# Mutating a nanobody against a MobA/VirD2-like nuclease domain

The target was a bacterial MobA/VirD2-like nuclease domain-containing protein, or possibly one domain of it: MKGMNRIKRGTGFRGALDYVFGRDAAHKDEPGELIGGNMSGTDVRQLSREFAAVRALRPDIGKPVWHNSLRLPAGETLPPERWKTLCDDYMQRMGFTPDHPRCYVMHNDAQGQHIHVLASRVSATGAV

The starting binder was a nanobody: QVQLQESGGGLVQPGGSLTLSCAASGYTSSINYSGWFRQAPGKENEGVAAINTRDRSTTYADSVKGRFTISRDNAKDTVYLRMNSLKPEDTAIYYCASVRLSRSRGKIPVYWGQGTQVTVSS

Predicted structure:
Amino acid sequence: MKGMNRIKRGTGFRGALDYVFGRDAAHKDEPGELIGGNMSGTDVRQLSREFAAVRALRPDIGKPVWHNSLRLPAGETLPPERWKTLCDDYMQRMGFTPDHPRCYVMHNDAQGQHIHVLASRVSATGAV
Amino acid sequence: QVQLQESGGGLVQPGGSLTLSCAASGYTSSINYSGWFRQAPGKENEGVAAINTRDRSTTYADSVKGRFTISRDNAKDTVYLRMNSLKPEDTAIYYCASVRLSRSRGKIPVYWGQGTQVTVSS
């Protein structure tokens, strides 16, 4: 598993969602598949609104977006259900509670299978 | 199920005031936070103000501190945003949202209103 130390923080959920779902040039040839998380939305628009609602509990937080990309070695794959379990466990180990919004978006490319874990540093309780 | 309905938007001159209301109905006893958001054309949703429904603590975006006040009427399950000293930059669709805590192993429930337009123009 690669990418555990490639955590990024950002300011806007819509832009981050566009990126992880492959709506920008970096992902144009392999669109992402939503495979897990704790939000109800199924696309960028719905998810963006849900993340924004929780973010707004702490408008004082400048970089609420947390993003981590995890990659399997070339030629290896996991079924979406296994990825979801692994991502849920990883989020708990990184200190996120069930009340921190998150979604997991899976990609396949020439370098192998990888997943984007996009989360909010602001929880539904307002904690960071 | 929670339903949110905003009211109080409209056209106002710079320097004017408006008060927005967000009435909540349905299963409202478990709402943890309520807040106001705005989206101007071509921009992302911006959190404006939030209030904790249990202890009534509030937070505000820097851009509205000192001008906007969020408050809550427990008896009516209604959250207000009093907006003073309005500027053209405050022009946006204002949305009310409420957030509940995750139920056991469930998804985080987020509820949105339909939005109310605020236009600050001469």

The site combined a helical face of the target, including Ala53, Ala56 and Leu57, with loops around Met39, Asp99 and Ala124 and a strand at Asn38. The nanobody set its framework residues Phe37 and Trp112 against the helix, while its third binding loop, CDR3, reached the strand and loops. Numbering is sequential along each chain and follows no antibody scheme.

All structures and binding outcomes here were computed rather than measured. Each round mutated the working design, meaning the best one so far.

## Round 1: N32F/R100M/S102G/I108Q

With N32F/R100M/S102G/I108Q, affinity was predicted to fall sharply. Binder Ile108 had made a backbone hydrogen bond with target Asn38 and nestled against the nearby loops, while binder Asn32 and Ser102 had bonded to target Ala124 and Asp99, respectively. Polar glutamine may have been a poor substitute for isoleucine, but the variant could not be placed reliably, and no single mutation could be blamed.

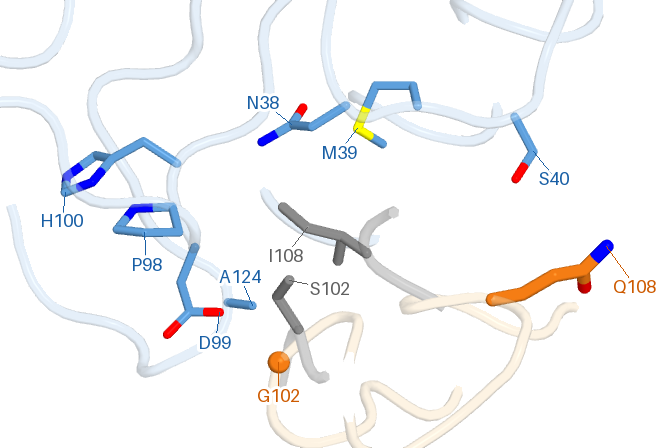
I108Q and S102G are laid onto the earlier pose near target Asn38, Met39 and Asp99, with old side chains gray, new ones orange and target residues blue. Throughout, dashed lines are the polar contacts of just the one model drawn; the text counts only contacts that most of the models share.

## Round 2: N52L

N52L appeared to leave predicted affinity higher. Binder Asn52 had no lasting contact, whereas leucine grazed target Leu57, plausibly giving that hydrophobic side chain a more compatible neighbor. Binder Tyr33 also gained a hydrogen bond to the backbone of target Ala53, though some packing elsewhere was lost. N52L joined the working design.

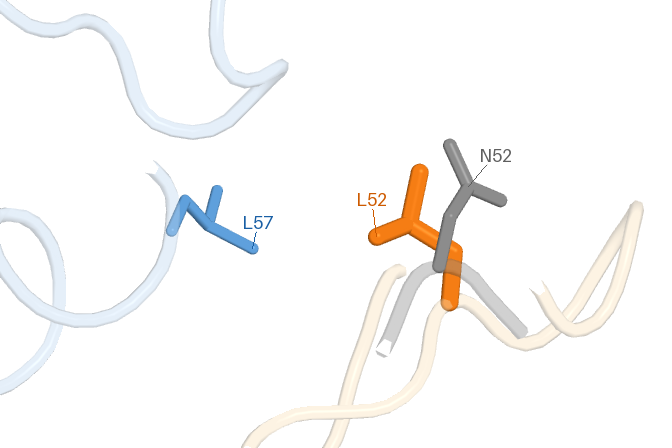
N52L is shown beside target Leu57.

## Round 3: L101I

In the L101I variant, the modelled interaction was weakened. Binder Leu101 had rested against target Asp99, Ala124 and Thr125, but isoleucine kept only Thr125. Branching closer to the backbone may have fitted this arrangement of the loop less well. Leucine stayed.

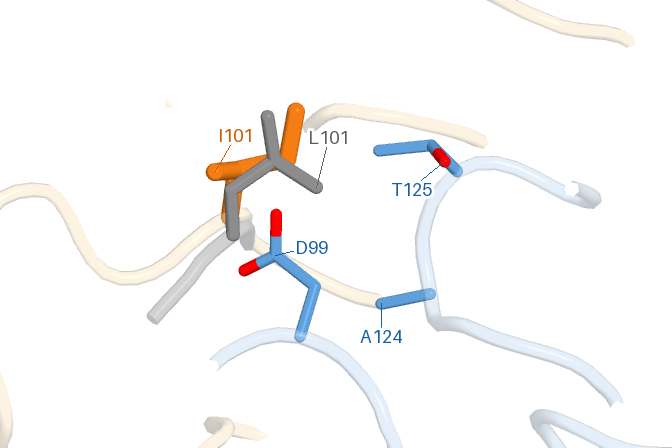
L101I is shown with target Asp99, Ala124 and Thr125.

## Round 4: V99I

Swapping in V99I gave a weaker predicted binder. Valine had only brushed target Ala53 and Ala124, and the larger isoleucine pressed against Ala53 and Val54. However, binder Leu101 lost its packing on target Asp99, perhaps outweighing the local gain. The mutation was dropped.

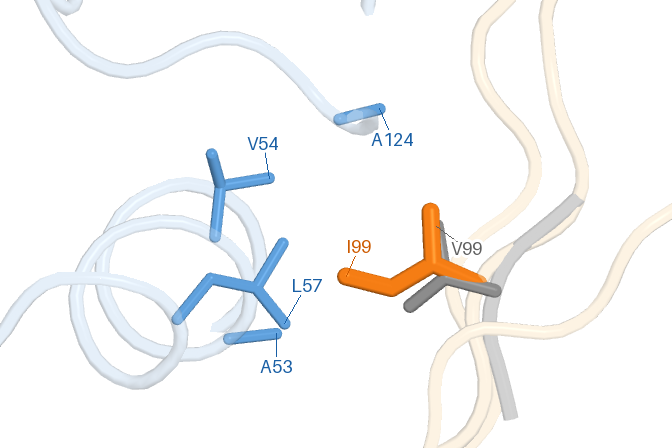
V99I is shown among target Ala53, Val54, Leu57 and Ala124.

## Round 5: L101I/S104A/K107M/I108F

With L101I/S104A/K107M/I108F, affinity was expected to drop steeply. Binder Phe108 kept the backbone bond to target Asn38, but neither it nor Met107 packed on that residue as their predecessors had. Binder Ile101 held only target Ala124, and binder Ser102 lost its bond to target Asp99. Together, the changes may have unseated CDR3, and none was kept.

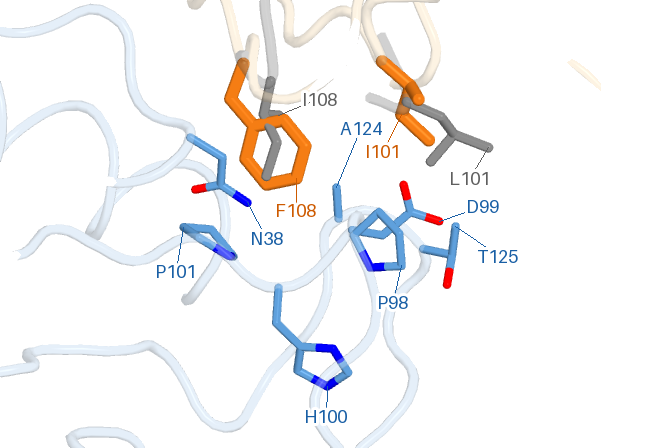
I108F and L101I are shown with target Asn38, Asp99, Pro101 and Ala124.

## Round 6: A50F

A50F seemed to leave computed affinity lower. Binder Ala50 had lightly touched target Ala56 and Leu57. Phenylalanine settled onto Ala56, but binder Phe37 lost its packing there and binder Thr59 lost its hydrogen bond to the same residue. The ring probably displaced useful neighbors, and alanine remained.

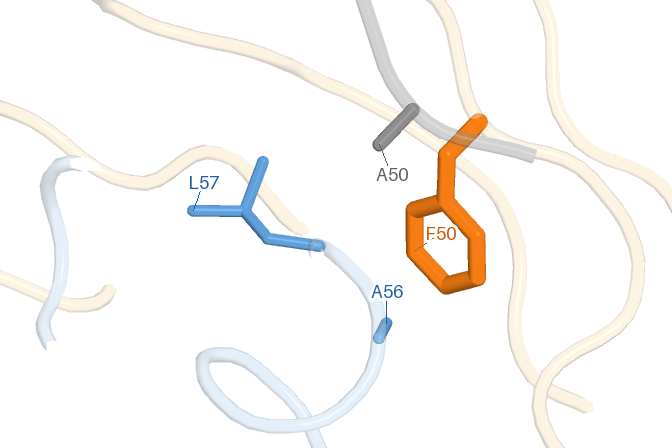
A50F is shown beside target Ala56 and Leu57.

## Round 7: N32Q/Y33L/L101V/S104W

In the N32Q/Y33L/L101V/S104W variant, the predicted interaction weakened. The hydrogen bonds from binder Asn32 and Tyr33 to the target backbone disappeared. The binder's shorter Val101 only skimmed target Asp99 and Ala124, and its Trp104 found no steady partner. Any of these might have contributed, and the set was discarded.

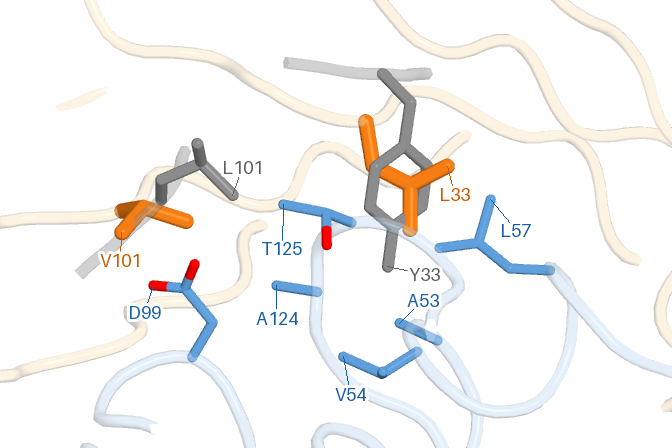
Y33L and L101V are shown with target Ala53, Leu57, Asp99 and Ala124.

## Round 8: P109Y

Swapping in P109Y produced a much stronger predicted binder. Proline had made no stable contact, and tyrosine merely grazed target Ser40, too little to explain the gain. Elsewhere, binder Arg103 formed a salt bridge with target Asp99 and binder Lys107 bonded to the backbone of target Met39, although binder Asn32 and Leu101 lost contacts. Removing proline's backbone constraint may have let CDR3 settle differently. P109Y was carried forward.

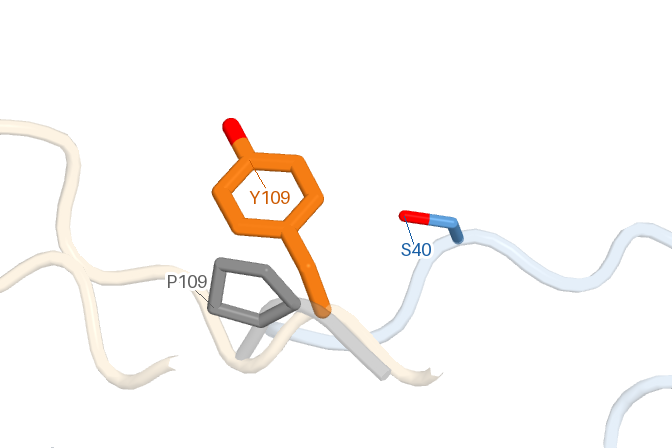
P109Y is shown next to target Ser40.

## Round 9: V99I

With V99I on the updated working design, affinity was again predicted to decrease. Isoleucine turned a light touch on target Ala53 into packing on Ala53 and Val54, but binder Tyr33 lost both its hydrogen bond and its packing with Ala53. The two binder side chains may have competed for space. Valine was retained.

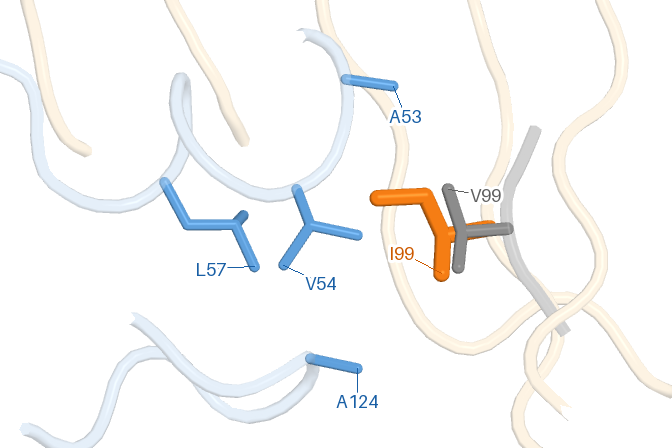
V99I is shown with target Ala53, Val54, Leu57 and Ala124.

## Round 10: L101I

This time, L101I appeared to leave predicted affinity about where it was. Binder Leu101 now packed only on target Ala124, and isoleucine kept that contact while adding Asp99. With Tyr109 in the binder, there was apparently less to lose here than in round 3. The working design did not change.

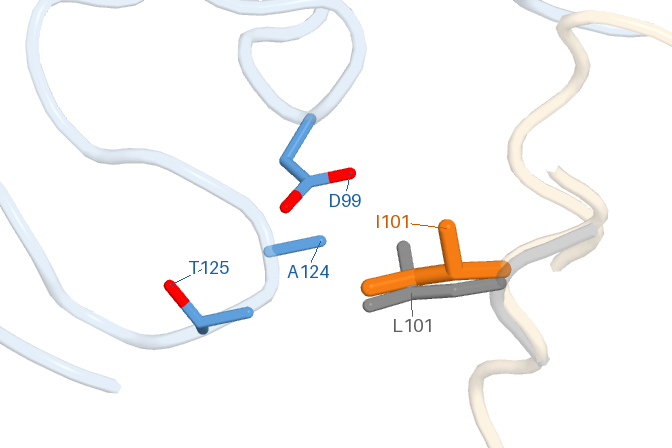
L101I is shown near target Asp99, Ala124 and Thr125.

## Round 11: Y33A/D55S/S57R/V99I

In the Y33A/D55S/S57R/V99I variant, the modelled interaction was strengthened. Binder Ala33 gave up tyrosine's hydrogen bond but still met target Leu57, while binder Ile99 spanned target Ala53, Val54 and Leu57. Binder Ala50 and Leu52 also closed in on Leu57, and binder Asn32 regained its bond to target Ala124.

Removing the ring plausibly made room for isoleucine on this hydrophobic patch. That pairing was not tested alone, however, and binder Ser55 and Arg57 could have mattered despite making no steady contact. All four mutations entered the working design.

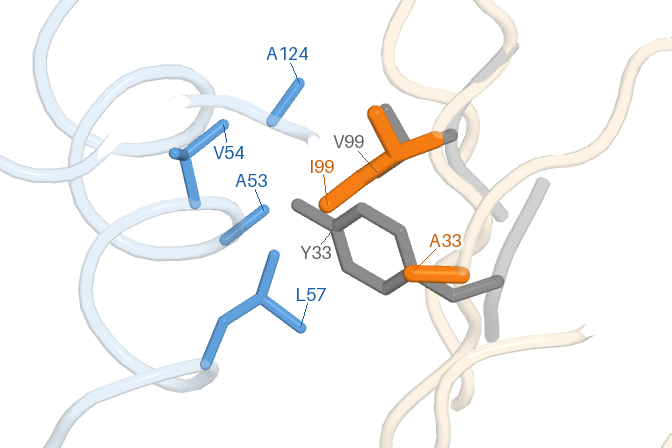
Y33A and V99I are shown with target Ala53, Val54, Leu57 and Ala124.

## Round 12: V110I

With V110I, affinity was expected to stay roughly level. Both side chains lay against target Glu50 and Ala53, so the extra carbon found no new partner, and binder Ile99 lost its packing on Ala53. Valine stayed.

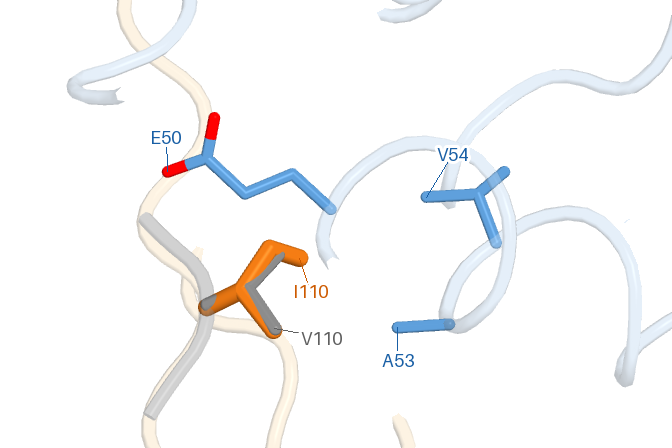
V110I is shown beside target Glu50, Ala53 and Val54.

## Round 13: A33L/L52F/G106Y/V110D

A33L/L52F/G106Y/V110D seemed to leave computed affinity far lower. Binder Asp110 put a negative charge close to target Glu50, making repulsion a likely contributor, though it was not isolated. Binder Leu33 still met target Leu57, and binder Phe52 and Tyr106 added packing, but the binder's Asn32 and Thr59 lost their hydrogen bonds. The set was left behind.

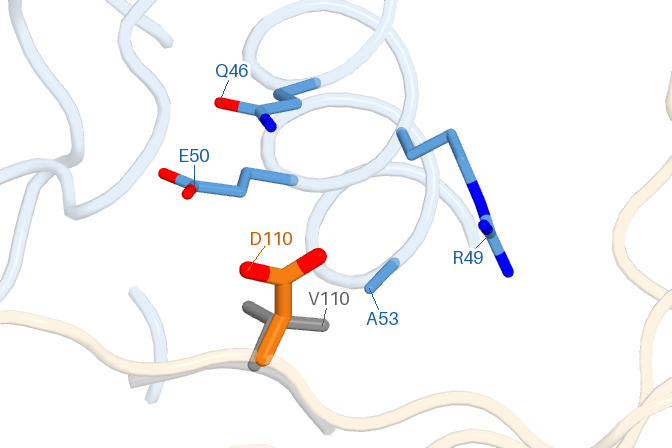
V110D is shown with target Gln46, Arg49, Glu50 and Ala53.

## Round 14: K107A

In the K107A variant, the predicted interaction was essentially preserved. Lysine had packed on target Asn38 and bonded to the backbone of Met39, whereas alanine scarcely reached Asn38. Those contacts apparently added little, perhaps because ordering a flexible lysine has its own cost. The working design kept lysine.

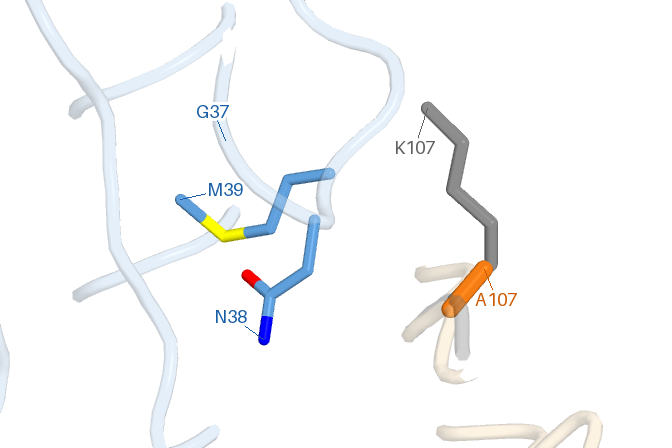
K107A is shown near target Gly37, Asn38 and Met39.

## Round 15: L52S/L101A/G106E/V110M

Swapping in L52S/L101A/G106E/V110M gave a much weaker predicted binder. Binder Ser52 no longer reached target Leu57, binder Ala101 only brushed the target loops, and binder Met110 lost valine's contact with target Ala53. The new glutamate had no steady partner, and the salt bridge to target Asp99 disappeared. Lost hydrophobic packing was a plausible cause, though the effects could not be separated. None was adopted.

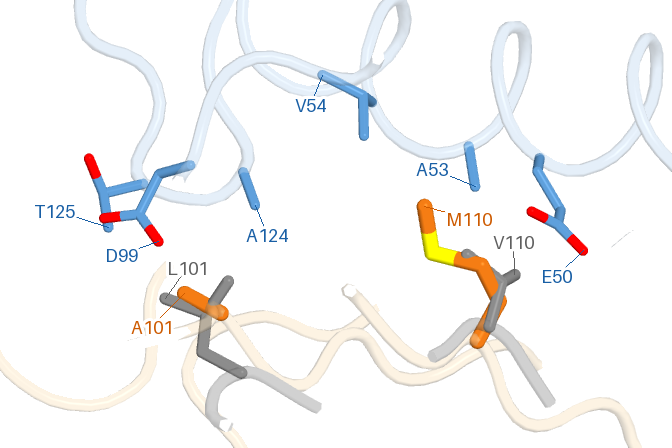
V110M and L101A are shown with target Glu50, Ala53, Asp99 and Ala124.

## Round 16: N32D

With N32D, affinity was predicted to hold about steady. Aspartate lacks the amide that let binder Asn32 donate a hydrogen bond to the backbone of target Ala124, and it made no lasting contact. Either that bond was worth little or new packing of binder Ile108 on target Met39 compensated. Asparagine stayed.

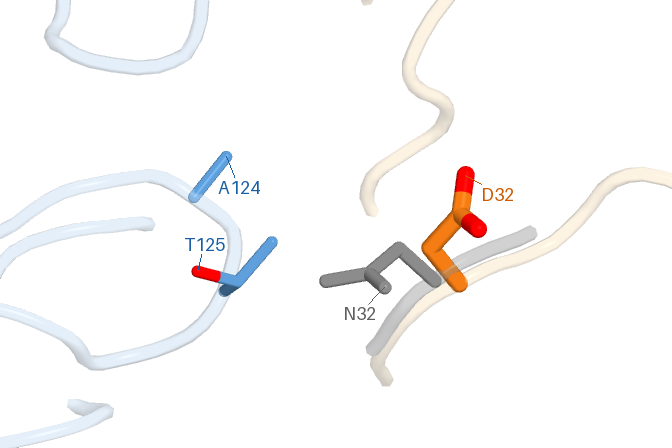
N32D is shown beside target Ala124 and Thr125.

## The final design: Y33A/N52L/D55S/S57R/V99I/P109Y

The best design emerged in round 11 and was predicted to bind far better than the starting nanobody: QVQLQESGGGLVQPGGSLTLSCAASGYTSSINASGWFRQAPGKENEGVAAILTRSRRTTYADSVKGRFTISRDNAKDTVYLRMNSLKPEDTAIYYCASIRLSRSRGKIYVYWGQGTQVTVSS

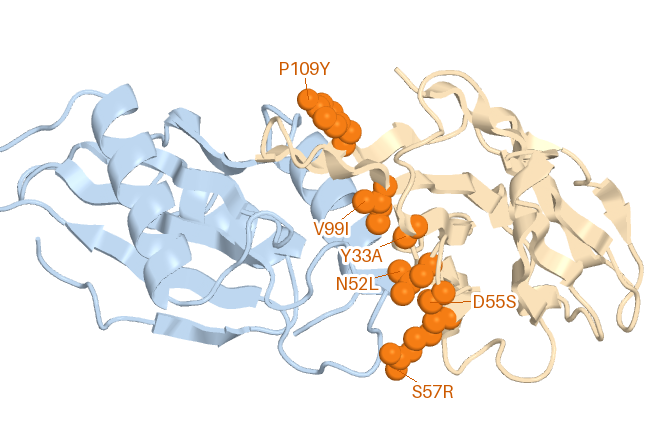
The final complex is shown with the target pale blue, the binder pale orange and side chains that differ from the start as orange spheres.

## What this target wants from a binder

On the target helix, the predictions favored hydrophobic side chains sized to fit together. Binder Ala33, Ala50, Leu52 and Ile99 surrounded target Leu57, while binder Phe37, Val110 and Trp112 covered more of the helix and Thr59 hydrogen-bonded to its backbone.

In CDR3, the favored arrangement had Leu101 against target Asp99 and Ala124, a positive Arg103 paired with target Asp99, and Ile108 supplying both packing and a backbone bond to target Asn38. Tyrosine was strongly preferred to proline at binder position 109. The side-chain hydrogen bonds of binder Asn32 and Lys107 each appeared dispensable.

The predictions argued against phenylalanine at binder position 50 and against Ile99 while Tyr33 remained. Less certainly, since these changes came in groups, they disfavored a negative charge beside target Glu50, shrinking binder Leu52 and Leu101, and replacing binder Ile108 with a polar or aromatic residue.